Researcher: The target is the DUF2187 domain-containing protein from Pediococcus stilesii, possibly a single domain of it: MMATLNINCIVKCKKSKDLKKPFVGKVIEVTDEYVVVNILNNDPSERYIAYGIDYTTQVDNCDVNQVNIRHIGKR

The starting nanobody, numbered sequentially along its chain, is: QVQLQESGGGLVQPGGSLRLSCAASGSVSSIFTMGWYRQPPGKQREWVATITRRGRAFYADSVKGRFAISRDNAKNTVYLQMNDLKPEDTAVYYCNAWTFDDQSWGQGTQVTVSS

Computed backbone of the complex, before any changes:
């Protein structure tokens, strides 16, 4: 159970409503049960799916792990 | 900068309908999603709906099947069609827009559902 998911967090997702393989996303909306994420990096086999959904998908909170932000750095 | 202007709020009876509009101006090419939040009296602001550039929509569970978000790309405007309104839908509704790094917010429009 994820106790704290915040907007702008970078997260590793096991799957989503649209993608069945793991991916990395940025949280853009948060609810008690799921988040909406902007997909940043996804399995190459699902690249056409990701493009077709505007790189935006819903992920249940149980499928989300927050990643170490050290690797994100400043843009 | 992105500026957002909401309209369409008002007083409506339970079971009624309203359509909210939000027009975006300024740096609109930087927007990748637009959406709606609401703040009920005495409560924290909560997410309602989001729509992507190509029209893919996401909804909070409490409004699914009753609310529909849509967009007019030519006018950079999003709409929230609210049907079957209930007293718990009473809130100030805020439009928002996501750019890559940040959010922009409108000033809000009051929706009151009185029974």
């Amino acid at each position: 159970m994820m106790a704290t998911l915040n907007i702008n967090c970078i997260v590793k997702c096991k799957k989503s409503k649209d993608l069945k393989k793991p991916f990395v996303g940025k949280v853009i909306e948060v609810t008690d049960e799921y988040v909406v994420v902007n997909i940043l990096n996804n399995d190459p086999s699902e690249r056409y799916i990701a493009y077709g959904i505007d790189y935006t998908t819903q992920v249940d909170n149980c499928d989300v792990n927050q990643v170490n932000i050290r690797h994100i750095g400043k843009r | 900068q992105v500026q957002l202007q909401e309209s369409g709020g008002g007083l409506v009876q339970p079971g009624g309908s309203l359509r909210l509009s939000c027009a975006a101006s300024g740096s609109v090419s930087s927007i990748f999603t637009m959406g709606w939040y609401r703040q009920p009296p005495g409560k924290q602001r909560e997410w309602v709906a989001t729509i992507t550039r190509r029209g893919r929509a996401f909804y909070a569970d409490s409004v699914k099947g009753r609310f529909a978000i849509s967009r007019d790309n030519a006018k950079n405007t999003v709409y929230l069609q609210m049907n079957d309104l209930k007293p718990e839908d009473t809130a100030v509704y805020y439009c928002n827009a996501w750019t890559f790094d940040d959010q922009s917010w409108g000033q809000g429009t009051q929706v009151t559902v009185s029974s």

Modeller: All structures and binding outcomes here are computed predictions, and none is an experimental measurement.

Researcher: The first design swaps F58L in the binder's CDR2. What does the phenylalanine touch, and how does leucine fare?

Modeller: The starting nanobody has no reliable placement on the target, so its contacts are unknown. The design underperforms it in silico and is not reliably placed either. The start remains the incumbent, the best design so far and the base for the next swap.

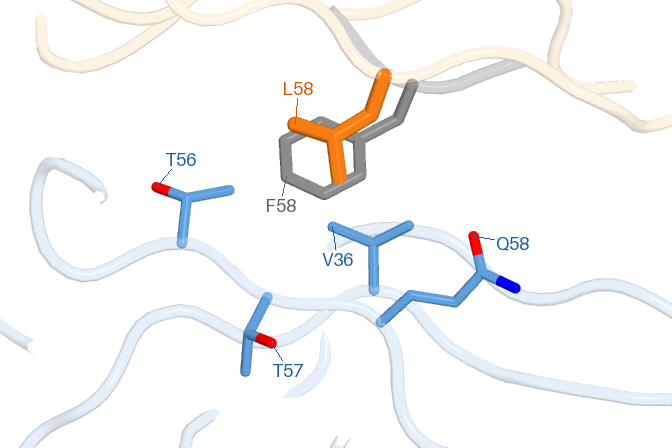
Binder swap F58L with target V36, T56, T57 and Q58, showing the old side chain in gray, the new one in orange and target residues in blue. Here and below, any dashes link polar atoms that lie close in one sampled model; the discussion ignores those that don't recur across predictions.

Researcher: What about R54L in CDR2 with F100L in CDR3, where the old contacts are equally unknown?

Modeller: This pair underperforms the incumbent in silico. It gives up a positive charge and an aromatic ring, but without a dependable pose neither loss can be blamed.

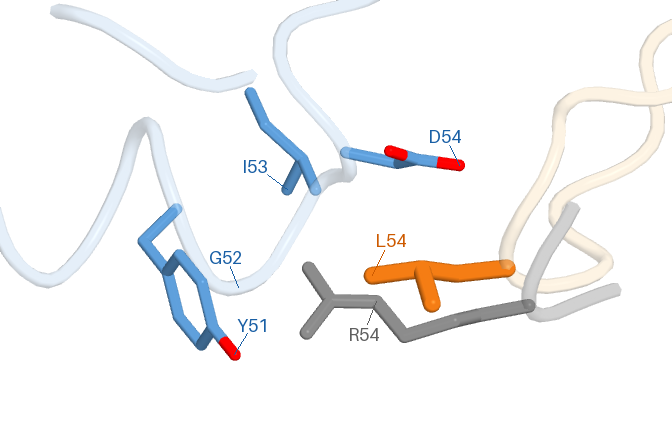
Binder swap R54L with target Y51, G52, I53 and D54.

Researcher: T52L replaces a small polar CDR2 residue, of unknown contacts, with a larger hydrophobic one. What happens?

Modeller: In silico, it underperforms the incumbent. The binder's position stays uncertain, leaving no structural explanation.

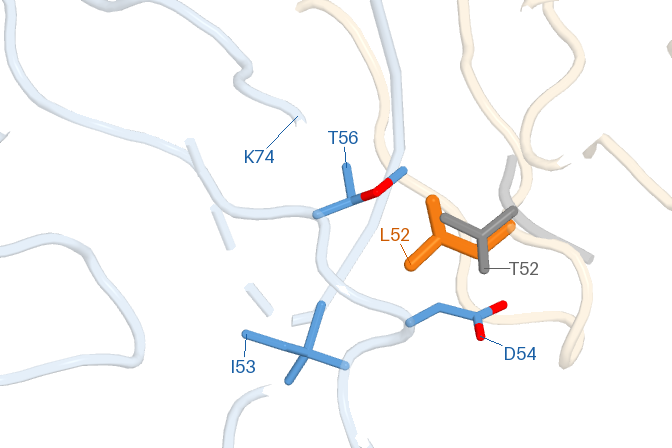
Binder swap T52L with target I53, D54, T56 and K74.

Researcher: And W98L with T99Q, neighbours in CDR3 that have no assigned partners?

Modeller: That design underperforms in silico. Trading the ring for leucine and lengthening the polar residue beside it leaves the complex unresolved.

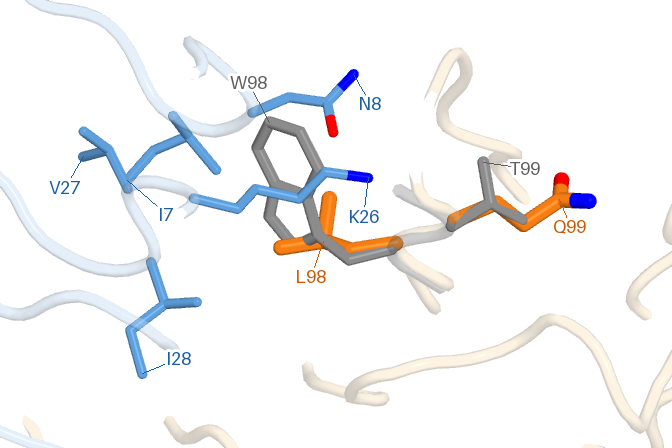
Binder swaps W98L and T99Q with target I7, N8, K26, V27 and I28, the old binder overlaid on the new pose.

Researcher: R53Y and R56H replace two CDR2 arginines whose contacts are also unknown. How do they compare?

Modeller: Together they underperform the incumbent in silico. No trustworthy pose emerges, and their effects cannot be separated.

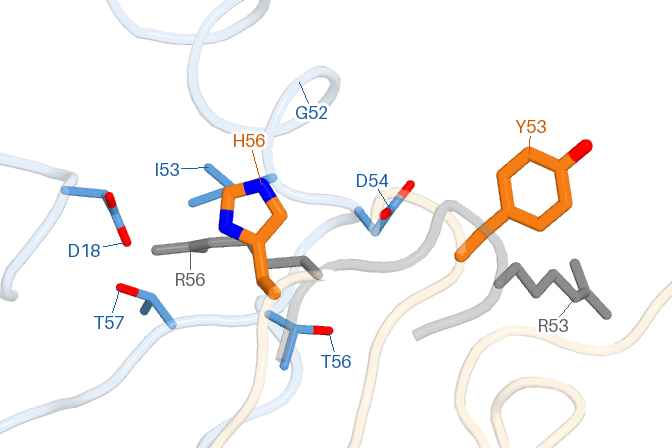
Binder swaps R56H and R53Y with target D18, G52, I53, D54, T56 and T57.

Researcher: What if R54L is paired with F58D, still with no known contacts for either old residue?

Modeller: The combination underperforms in silico, so the start stays. CDR2 becomes more negative, but where it sits remains unclear.

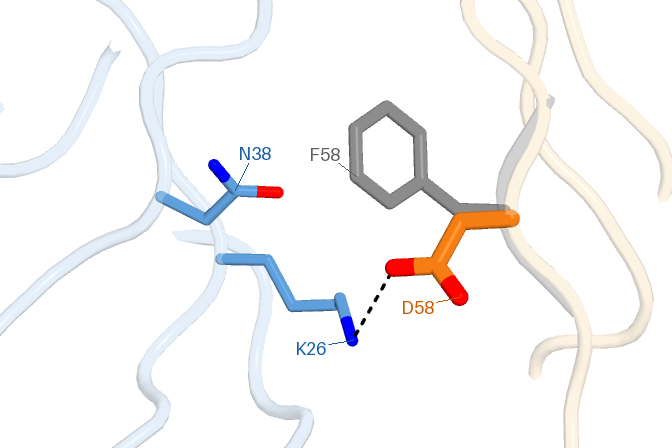
Binder swap F58D with target K26 and N38, the old binder overlaid on the new pose.

Researcher: Next comes R56H in CDR2 with Q103R in CDR3. Neither old residue has a known partner. What is the result?

Modeller: It outperforms the start by a wide margin in silico and becomes the incumbent, carrying both swaps forward. The binder now takes a credible pose. Its H56 hydrogen-bonds to the backbone of target G52 and rests against target I53 and D54. Its R103 hydrogen-bonds to the backbone of target I28 and forms a salt bridge with target E29.

A compact polar ring plausibly suits the first patch, and a long positive side chain the acidic second one. Neither swap appears alone, so the credit belongs to the pair.

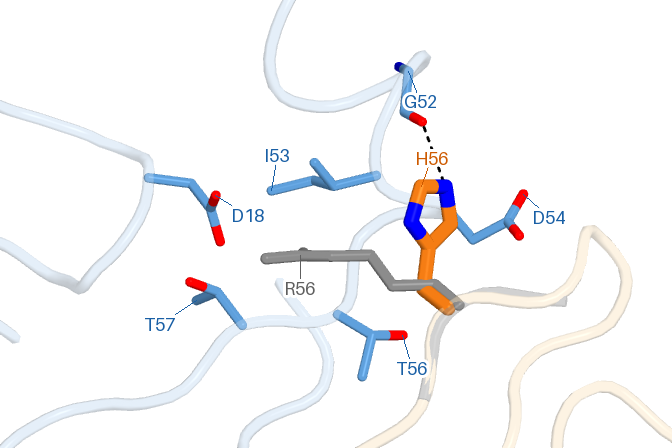
Binder swap R56H with target D18, G52, I53, D54, T56 and T57.

Researcher: In that pose, binder T50 in CDR2 hydrogen-bonds to target E29. What does T50G do?

Modeller: It heavily underperforms the incumbent in silico. Glycine makes no lasting target contact. Binder R54 also loses its bond to the target G52 backbone, and binder H56 its packing against target D54. The threonine hydroxyl probably anchors CDR2, and glycine's flexibility may loosen the loop further.

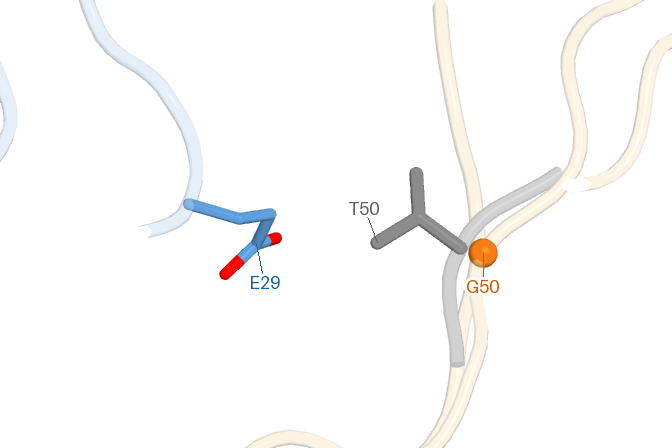
Binder swap T50G with target E29.

Researcher: What do binder R54 and F58 touch, and how does R54Y with F58W fare?

Modeller: R54 lies against target Y51, G52 and D54. It hydrogen-bonds to Y51 and to the backbones of Y51 and G52, and holds D54 through a salt bridge and its own backbone. Binder F58 covers target V36, T56, T57 and Q58.

The design underperforms by a large margin in silico, and the pose becomes unreliable. Lost charge or added bulk could be responsible.

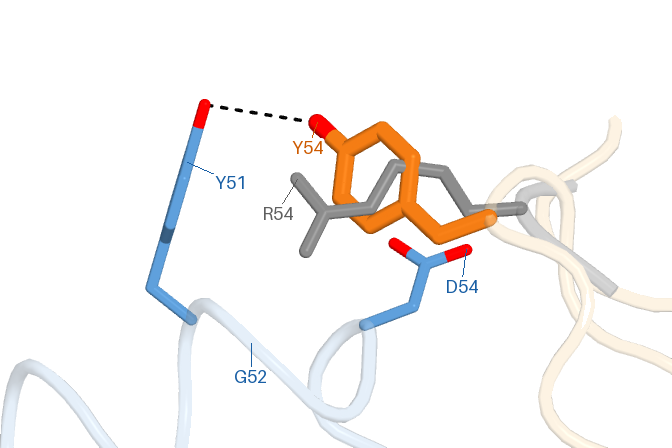
Binder swap R54Y with target Y51, G52 and D54.

Researcher: And R54Y alone, replacing the arginine that engages target Y51, G52 and D54?

Modeller: In silico it also falls far short of the incumbent, with no dependable pose. This swap is therefore enough to upset the modelled interface, and the effect of F58W stays unknown. A rigid, neutral ring cannot form the salt bridge and probably fits poorly where arginine reaches.

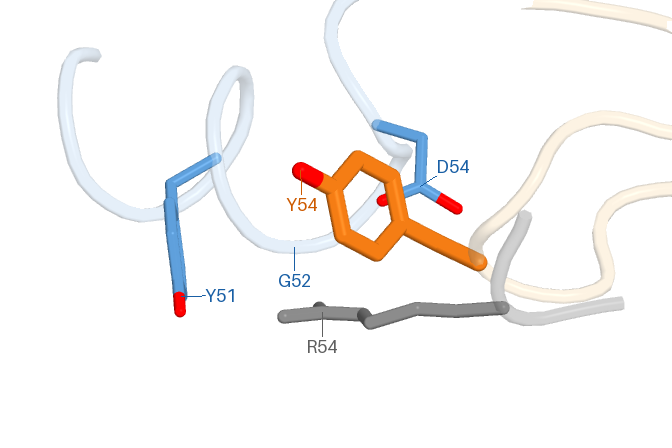
Binder swap R54Y with target Y51, G52 and D54, the variant overlaid on the earlier design's pose.

Researcher: Binder T52 hydrogen-bonds to target D54 and sits against target D54 and T56, while binder N96 in CDR3 only grazes target E29. What about T52A with N96Q?

Modeller: The pair greatly underperforms in silico. A52 still touches target D54 but loses the hydrogen bond and the contact with target T56, while Q96 stays marginal. Binder R53 gains a backbone bond to target D54. However, binder R54 loses its bond to target G52, binder H56 its packing on target D54, and binder R103 its salt bridge. The missing hydroxyl is a plausible cause, though N96Q may contribute.

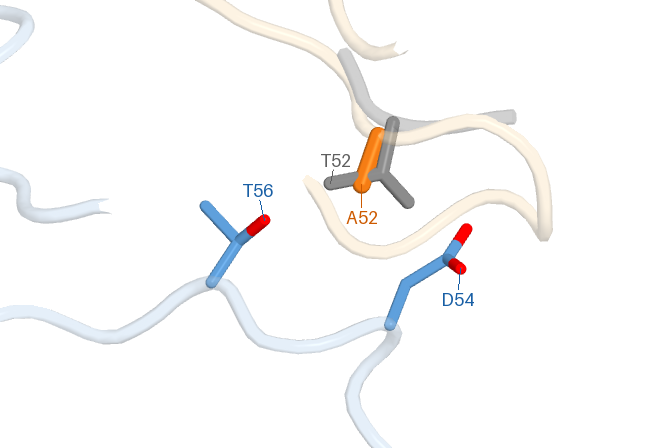
Binder swap T52A with target D54 and T56.

Researcher: T52S with R54Y changes two binder residues that both hydrogen-bond to target D54. How does that go?

Modeller: It underperforms the incumbent severely in silico and cannot be placed with confidence. R54Y does that alone, so this says little about whether serine can stand in for threonine.

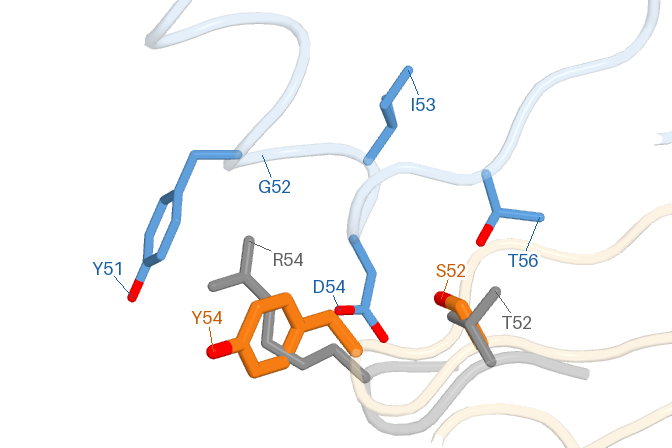
Binder swaps R54Y and T52S with target Y51, G52, I53, D54 and T56.

Researcher: R54G removes the side chain that reaches target Y51, G52 and D54. What follows?

Modeller: The design underperforms in silico, though by less than R54Y. Binder G54 keeps only the backbone hydrogen bond to target D54. This suggests that arginine's side-chain contacts matter, and that the site tolerates a gap better than a tyrosine.

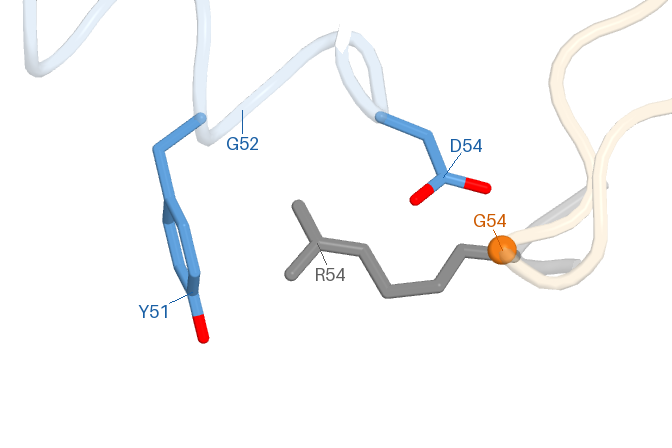
Binder swap R54G with target Y51, G52 and D54.

Researcher: Binder W98 in CDR3 lies against target I7, N8 and I28. What does W98Y give?

Modeller: It outperforms the incumbent in silico and is carried forward. Y98 touches only target I28. Elsewhere, binder T50 gains packing against target E29 and framework D61 against target Y34, while binder R54 loses its bond to the target G52 backbone. The smaller ring may let the binder settle differently, but its own contacts do not explain the gain.

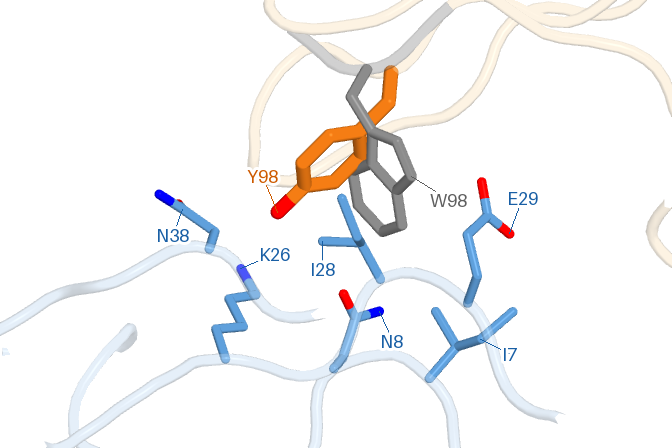
Binder swap W98Y with target I7, N8, K26, I28, E29 and N38.

Researcher: Binder F32 in CDR1 touches target N38, and binder F58 covers target V36, T56, T57 and Q58. How about F32A with F58Y?

Modeller: In silico, this underperforms the new incumbent by a wide margin. A32 has no persistent contact. Y58 adds a hydrogen bond to the target T56 backbone but stops touching target T57, and binder H56 comes away from target D54. Either the lost CDR1 ring or a shift to accommodate the new hydroxyl could be the cost.

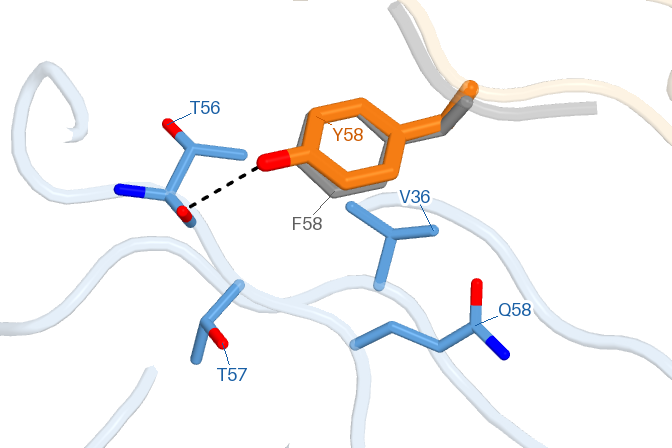
Binder swap F58Y with target V36, T56, T57 and Q58.

Researcher: Binder Y98 rests on target I28, and the backbone of binder F100 hydrogen-bonds to target K26. What do Y98H and F100M do?

Modeller: They underperform the incumbent in silico. H98 still touches target I28 and adds a bond to its backbone, while M100 keeps the bond to target K26. Binder R103 loses its own bond to target I28 and now touches target I7. Binder R53 gains a backbone bond to target D54, but binder H56 and D61 lose their packing against target D54 and Y34, respectively. Histidine may simply displace R103 from a shared partner, although the two swaps are not separated.

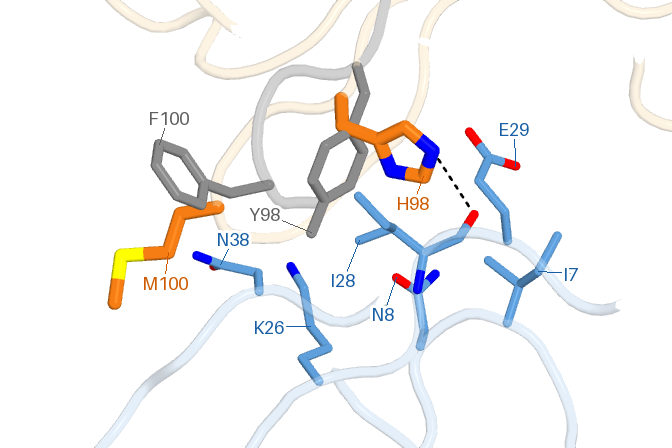
Binder swaps Y98H and F100M with target I7, N8, K26, I28, E29 and N38.

Researcher: Which design is best overall?

Modeller: The one carrying R56H, W98Y and Q103R. It far outperforms the start in silico, with moderate confidence in its predicted interface: QVQLQESGGGLVQPGGSLRLSCAASGSVSSIFTMGWYRQPPGKQREWVATITRRGHAFYADSVKGRFAISRDNAKNTVYLQMNDLKPEDTAVYYCNAYTFDDRSWGQGTQVTVSS

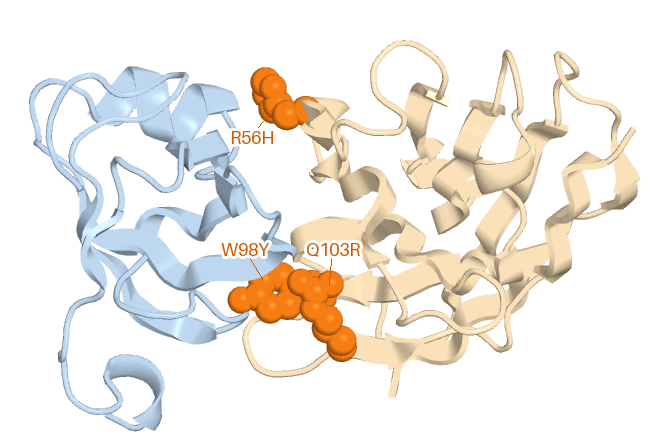
The whole final complex, with the target pale blue, the binder pale orange and the side chains changed by R56H, W98Y and Q103R as orange spheres.

Researcher: What does this target want from a binder?

Modeller: The predictions favor polar and positive partners for two acidic target residues. Around target D54, they favor arginine at binder position 54 and probably a small hydroxyl side chain at 52. Around target E29, they favor binder T50, joined by a hydrogen bond from framework Y37. Binder H56 and R103, supported only as a pair, each join one of these patches.

Aromatic rings supply much of the packing. Binder F58 covers target V36 and T56 to Q58, binder F32 meets target N38, and tyrosine is preferred to tryptophan at binder 98, beside target I28. Binder W47, Y59 and D61 engage target Y34, though no swap tests them.

The predictions argue most directly against glycine at binder 50 and tyrosine or glycine at 54. Changes at binder 32, 52 and 58 also look risky, mostly on evidence from paired swaps. A new hydrogen bond is no assurance of better predicted binding when established contacts are lost alongside it.